The surface this binder covers takes in a helical face, the neighboring strands and a few loops, with greasy side chains lying close to charged ones. It belongs to the target, a YCII-related domain-containing protein from Gammaproteobacteria.

Target sequence: MKYMLLIYNNPEQQPAYGTPEFETMMAGFFAANEKMKSDGVLVDGESLKEPQTATSVRIKAGKTETMDGPFAETREYLGGYYVVDVPDEESAIKYAEMIPSATFGTIEVRAMMDYNPAG

The starting design is a 94-residue minibinder: MIEKILKKIKKRLLRIFRGNEEALEKIDPILEVVKKVLEKVEGIDDEEEIEEVIEKLLYKLAKKNGLFFFRFFLQYFVKKMLEYIKEERKKEKQ

Co-folded model of the target and the binder:
Amino acid sequence: MKYMLLIYNNPEQQPAYGTPEFETMMAGFFAANEKMKSDGVLVDGESLKEPQTATSVRIKAGKTETMDGPFAETREYLGGYYVVDVPDEESAIKYAEMIPSATFGTIEVRAMMDYNPAG
Amino acid sequence: MIEKILKKIKKRLLRIFRGNEEALEKIDPILEVVKKVLEKVEGIDDEEEIEEVIEKLLYKLAKKNGLFFFRFFLQYFVKKMLEYIKEERKKEKQ
Repeated sequence: MKYMLLIYNNPEQQPAYGTPEFETMMAGFFAANEKMKSDGVLVDGESLKEPQTATSVRIKAGKTETMDGPFAETREYLGGYYVVDVPDEESAIKYAEMIPSATFGTIEVRAMMDYNPAG
Repeated sequence: MIEKILKKIKKRLLRIFRGNEEALEKIDPILEVVKKVLEKVEGIDDEEEIEEVIEKLLYKLAKKNGLFFFRFFLQYFVKKMLEYIKEERKKEKQ
């Protein structure tokens, strides 16, 4: 079953650049990715640019509206994702725990609608 | 210049990945990607332009070669590569 691991970062809690804690966090992201690859479960992953580079778009009464920045007002911002193919949610949670943002932010684990019951 | 920068980066990777055999095995693949990016920026003088090219190419080429640089890993390497490029260019002009 495919699960998306949505990576949310908290700028107020994440280590600052130039600190040893930042190097540990950076290495942890790399290590989590390599573990998912070596276990054969990694399907996809992408990293996003800073949330202030975002543009939010909606259509209201037939008109396109755009707003600078991310849609939700929050302290945790979407920073990227992984897609893993694992037997169950418990397995997906184990991989999510390896991602440093589980400590400094949040990882949202969500099953994907990828059902193929007989091809 | 490129080889001196690669040696500095290798030294940092060995320290950072100390105790993690899977990550240590990826140092040479990482250095190959870094080398290609350094070759691409060799003729660029503007620091902001260098930074943008490093960030884009490092992410893209790493992923194409089976390495995924999440934003924090990418940020670290962009800043370190810039730092080492500036240091080596200063030495070459003396």

Every structure and outcome here comes from computer prediction, and none has been tested experimentally. Each variant is built on the running best and compared with it. Substitutions are always in the binder, and the residues they touch are the target's.

## Variant 1

Q: Binder N20 grazes target A31, E22 hydrogen-bonds to S38, F69 rests on F30, and K63 forms salt bridges with D44 and E46. Could N20→Q, E22→P, K63→E and F69→Y weaken the interaction?

A: Yes, the model predicts weaker binding. Q20 meets A31 and P22 meets E34, but Y69 only brushes E46 and S47. E63 has no stable partner, and binder Y59 loses its hold too. Placing an acid beside the target's acids is a plausible cause.

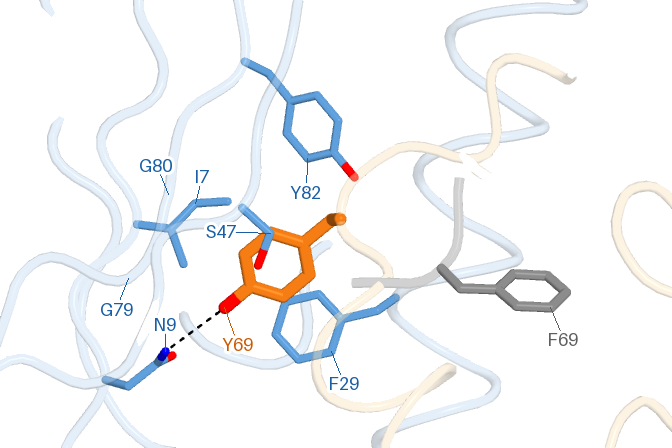
F69→Y near target F29, S47 and Y82, with the old binder overlaid on the new pose; in close-ups, old side chains are gray, new ones orange and target residues blue. Throughout, dashed lines are the polar contacts of just the one model drawn; some don't hold up in repeat predictions, and the text doesn't count them.

## Variant 2

Q: Binder I16 and Y76 both touch target E23 and M26, K63 pairs with D44 and E46, and K79 leans on Y17. Do I16→A, K63→R, Y76→M and K79→R make this a weaker binder?

A: Yes, much weaker by prediction. The model finds no reliable placement for the binder. Trimming I16 and removing the ring at 76 may leave M26 poorly covered, but there are no contacts to confirm this.

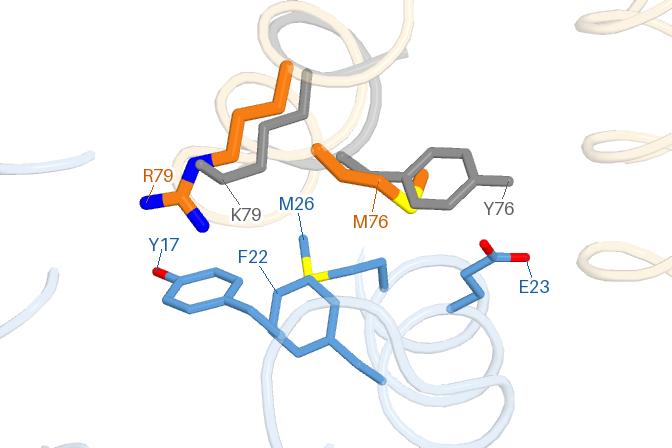
Y76→M and K79→R, with target Y17, F22, E23 and M26.

## Variant 3

Q: Binder E22 hydrogen-bonds to target S38, and Y59 to E46 and the S47 backbone. F73 covers M26 and F30, while Y76 touches F22 and M26 and hydrogen-bonds to E23. What's the verdict on E22→S, Y59→K, F73→Q and Y76→F?

A: Unfavorable, with weaker predicted binding. S22 meets E34, K59 pairs with E46 but leaves S47, and F76 keeps only M26. Q73 lies against M26, F29 and F30, where a polar amide is probably a poor match.

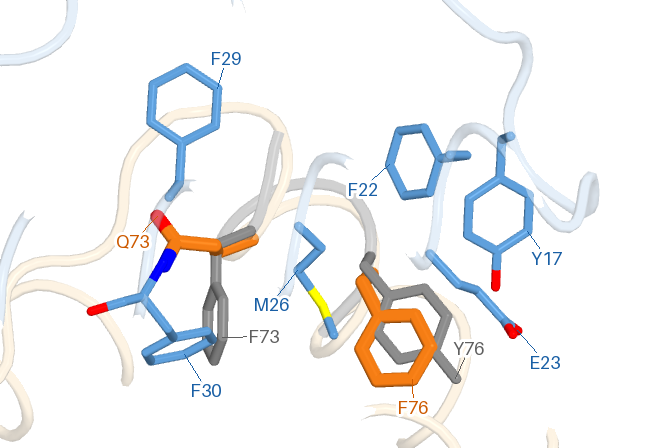
Y76→F and F73→Q, with target F22, E23, M26, F29 and F30.

## Variant 4

Q: Binder F17 lies on target A27 and F30, N20 grazes A31, Y59 hydrogen-bonds to E46 and S47, and Q75 touches F22. Weaker or stronger with F17→H, N20→D, Y59→F and Q75→M?

A: Far weaker, the model predicts, with no dependable bound structure. Phenylalanine lacks the hydroxyl of Y59, and histidine is more polar than F17. Either could matter, though their effects cannot be separated.

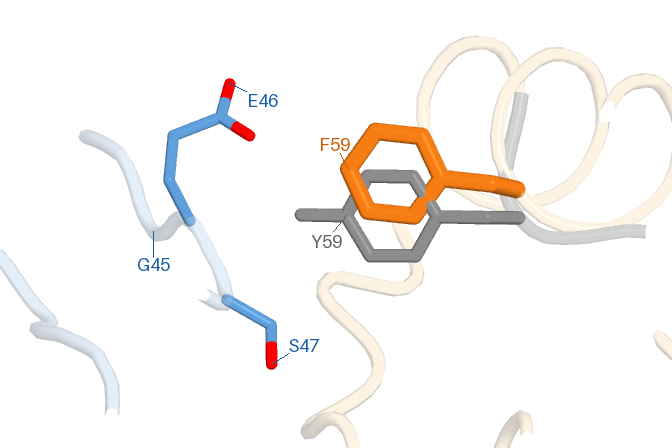
Y59→F beside target G45, E46 and S47.

## Variant 5

Q: Binder I30, L67 and F73 gather around target F30, while F72 sits among N9, Q14, F22, M25 and F29. Could I30→L, L67→I, F72→Y and F73→Y weaken the interaction?

A: Unlikely; predicted binding stays similar, and the running best is kept. L30 and I67 still touch F30, and Y73 adds F29. Y72 gains a hydrogen bond to Q14 but leaves F22, M25 and F29, so gains and losses may cancel.

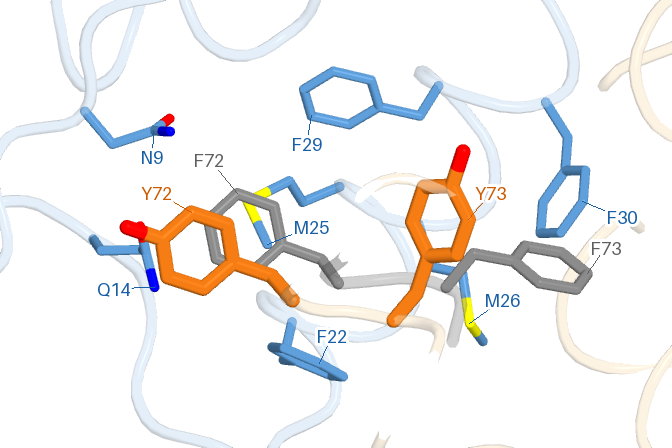
F72→Y and F73→Y, with target N9, Q14, M25, M26, F29 and F30.

## Variant 6

Q: In the binder's first helix, I16 touches target E23 and M26; in its fourth, F73 touches M26 and F30. Do I16→V and F73→Y make this a weaker binder?

A: Yes, it is predicted to be weaker. V16 keeps the same partners, while Y73 trades F30 for F29. Binder Y59 and K63 lose hydrogen bonds to the target backbone. F73→Y was tolerated in variant 5, so the shorter valine is a suspect, though its contacts show no obvious defect.

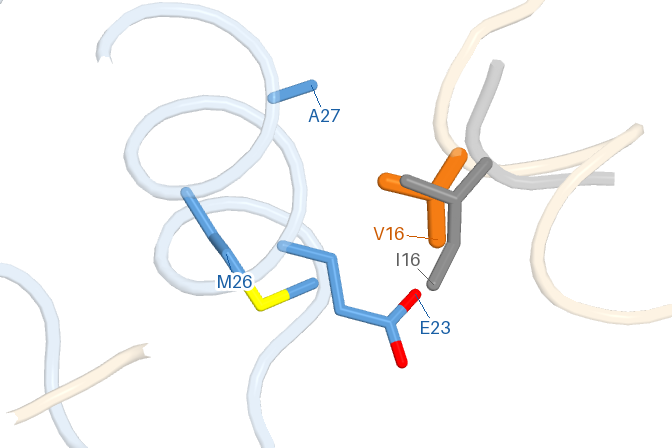
I16→V beside target E23, M26 and A27.

## Variant 7

Q: Binder loop residue F68 nestles among target N33, G45, E46, S47 and Y82, and Q75 touches F22. What's the verdict on F68→S and Q75→L?

A: Unfavorable: computed binding weakens. L75 stays on F22, but S68 makes no lasting contact, and binder Y59 slips off S47. Serine is probably too small and polar to fill this hollow.

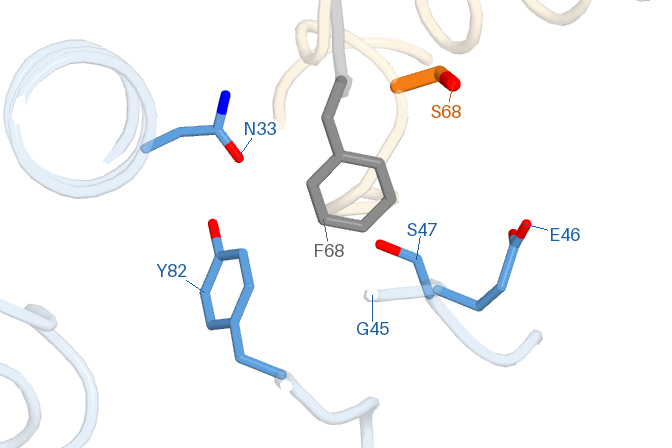
F68→S, with target N33, G45, E46, S47 and Y82.

## Variant 8

Q: Binder R15 pairs with target E23, K63 with D44 and E46, and R71 with E50, while F68 fills the hollow by G45 and Y82. Weaker or stronger with R15→Q, K63→R, F68→Y and R71→E?

A: Weaker, by prediction. Q15 loses contact, R63 keeps only E46, and Y68 shifts toward L42 and D44. E71 retains its backbone hydrogen bond to S47 but puts a negative charge near E50. Poorer charge pairing with these acidic residues likely contributes.

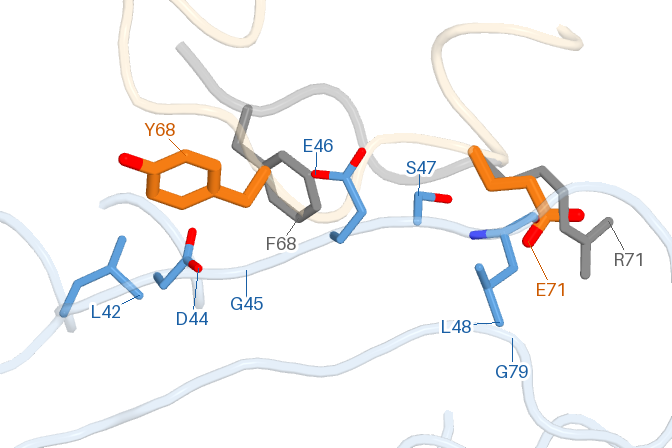
F68→Y and R71→E, with target L42, D44, G45, E46 and S47.

## Variant 9

Q: Binder R12 forms a salt bridge with target E23. Y76 hydrogen-bonds to that same acid and rests on F22 and M26. Could R12→E and Y76→W weaken the interaction?

A: Unlikely; the model predicts stronger binding, and this becomes the running best. W76 stays on F22 and M26 without the hydrogen bond, and E12 sits near the like-charged E23. The broader ring may suit this greasy spot, but the contacts do not really explain the gain.

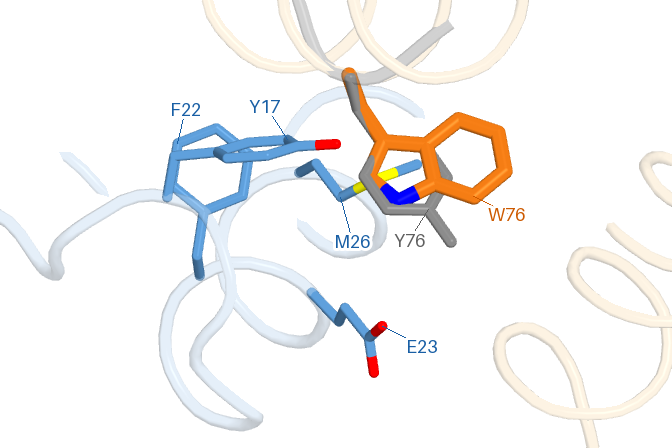
Y76→W, with target Y17, F22, E23 and M26.

## Variant 10

Q: Binder F68 occupies the hollow lined by target N33, G45, E46, S47 and Y82, and F73 covers M26 and F30. Do F68→I and F73→Y make this a weaker binder?

A: No, it is predicted to be stronger, and both substitutions carry forward. I68 fits against G45, E46 and Y82, and its backbone hydrogen-bonds to N33. Y73 spans F22, M26, F29 and F30. Since F73→Y brought no gain in variants 5 and 6, the compact, greasy isoleucine may be what helps, alone or in combination.

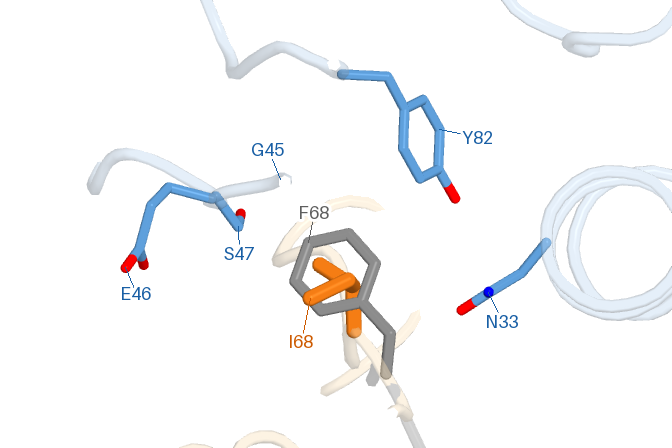
F68→I, with target N33, G45, E46, S47 and Y82.

## Variant 11

Q: Binder K26 touches target F30 and pairs with E34, but lies near the positive K37. L67 touches F30, F72 reaches in by I7, N9, Q14, M25 and F29, and W76 covers Y17, F22 and M26. What's the verdict on K26→L, L67→I, F72→M and W76→Y?

A: Favorable: predicted binding improves, giving a new running best. L26 lies on F30 and E34, giving up the salt bridge but also the likely repulsion from K37. Flexible M72 keeps N9, Q14, M25 and F29, while I67 and Y76 retain their predecessors' partners. No one change can take the credit, but tryptophan seems dispensable at 76.

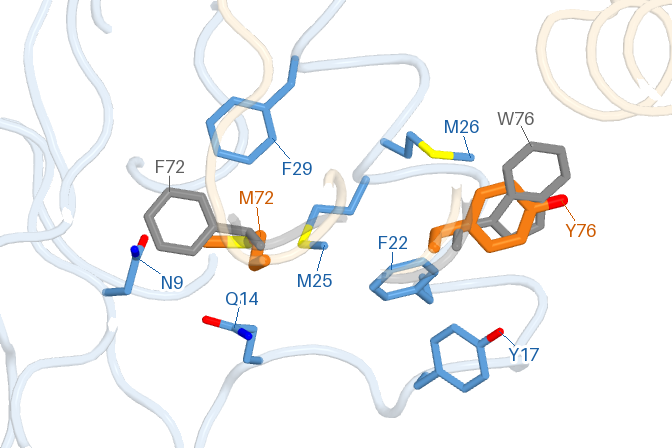
F72→M and W76→Y, with target N9, Q14, Y17, F22, M25, M26 and F29.

## Variant 12

Q: Binder L26 rests on target F30 and E34, and loop residue F69 also rests on F30. Weaker or stronger with L26→Y and F69→E?

A: Much weaker in the prediction. Y26 finds no stable contact, E69 hydrogen-bonds to N33 instead of covering F30, and binder Y59 lets go of E46 and S47. Stripping hydrophobic cover from F30 probably unsettles the wider interface.

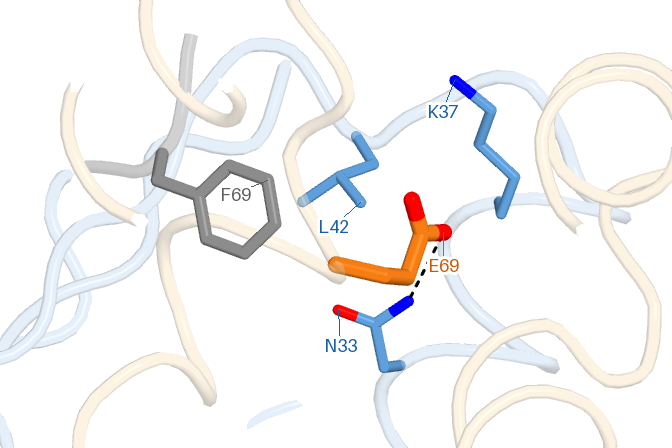
F69→E near target N33, K37 and L42, with the old binder overlaid on the new pose.

## Variant 13

Q: Binder I30 touches target F30, Y59 holds E46 and S47, and N65 makes a backbone hydrogen bond to K37. F70 sits in a pocket formed by I7, F29, S47, G80 and Y82. Could I30→L, Y59→K, N65→E and F70→D weaken the interaction?

A: Yes, weaker binding is expected. L30 and E65 preserve their contacts, and K59 pairs with E46. D70, however, only skims N9, F29 and S47. A short, charged side chain likely leaves this largely nonpolar pocket unfilled.

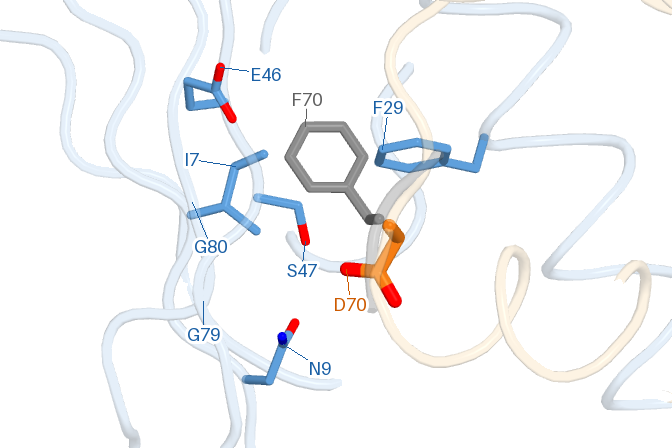
F70→D, with target I7, N9, F29, S47 and G80.

## Variant 14

Q: Binder A23 touches target A27, while K63 pairs with D44 and E46 and hydrogen-bonds to the G45 backbone. Do A23→V and K63→M make this a weaker binder?

A: Yes, far weaker according to the model. V23 moves onto F30 and A31, and nearby binder E22 and E25 lose contact with E34. M63 scarcely reaches G45 and E46. Methionine has roughly lysine's length without its charge, so the lost pairing probably matters, though the bulkier valine may also interfere.

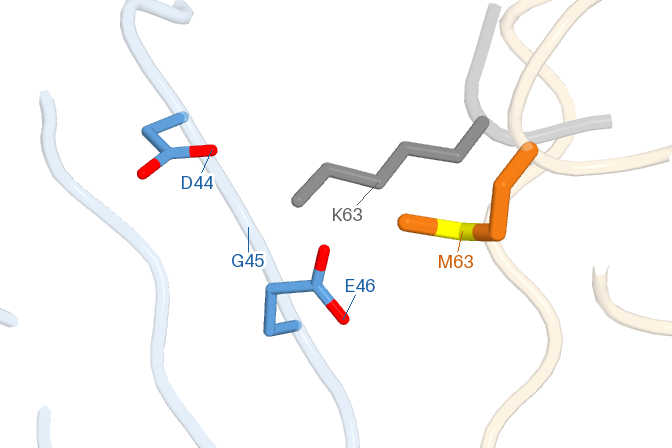
K63→M beside target D44, G45 and E46.

## Variant 15

Q: Binder F17 covers target A27 and F30, Y59 holds E46 and S47, F70 fills the pocket by I7 and F29, and F77 covers M26 and F30. What's the verdict on F17→H, Y59→S, F70→K and F77→M?

A: Very unfavorable: predicted binding falls sharply, and no trustworthy complex emerges. Replacing so many large aromatic side chains, and putting a charge in the pocket, plausibly removes too much packing.

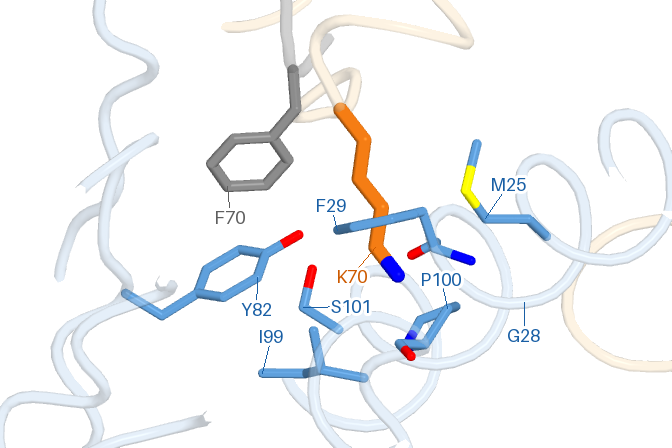
F70→K overlaid on the earlier design's pose, near target M25, G28, F29, Y82 and S101.

## Variant 16

Q: Binder Y59 hydrogen-bonds to target E46 and the S47 backbone, and F77 lies across M26 and F30. Weaker or stronger with Y59→N and F77→I?

A: Far weaker, the model predicts. N59 has no steady partner, I77 keeps M26 but loses F30, and binder M72 leaves N9. Both replacements are probably too short to reach what the rings did.

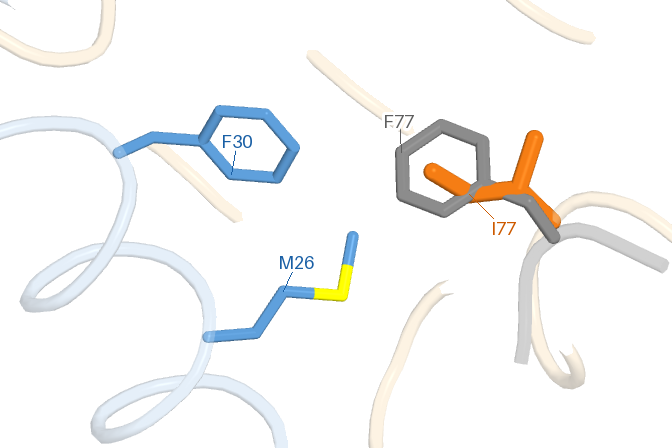
F77→I beside target M26 and F30.

## What the predictions favor

The best design overall is variant 11, with a confidently modeled interface and far better predicted binding than the start. It carries R12→E, K26→L, L67→I, F68→I, F72→M and F73→Y, with position 76 back to tyrosine.

Final sequence: MIEKILKKIKKELLRIFRGNEEALELIDPILEVVKKVLEKVEGIDDEEEIEEVIEKLLYKLAKKNGIIFFRMYLQYFVKKMLEYIKEERKKEKQ

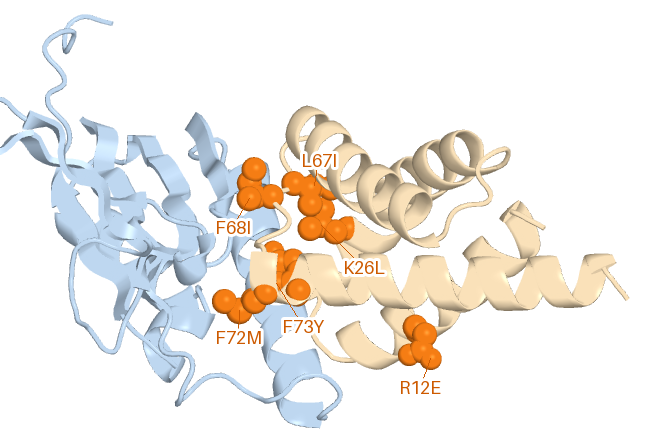
The final complex, with the target pale blue, the binder pale orange and side chains that differ from the start as orange spheres.

Substitutions always came in groups, so each preference is an inference. On the target's helical face, the predictions favor broad hydrophobic cover over F22, M26, F29 and F30. The binder supplies it with I16, L26, I30 and I67, phenylalanines at 17, 69 and 77, and tyrosines at 73 and 76; tryptophan also serves at 76.

Toward the strands, they favor phenylalanine at binder position 70 for the pocket by target I7, F29 and Y82, and a flexible, nonpolar methionine at 72. At 68, isoleucine appears to suit the hollow by G45 better than serine or tyrosine.

The target's acidic residues appear to want K63 at D44 and E46, R71 at E50, and Y59 hydrogen-bonding to E46 and the S47 backbone. Every variant that replaces Y59 or K63 fares worse in prediction, even with arginine at 63. The salt bridges from binder positions 12 and 26, by contrast, seem expendable. The changes to avoid are charges at 69 or 70, acids at 63 or 71, and smaller or much more polar side chains over M26 and F30.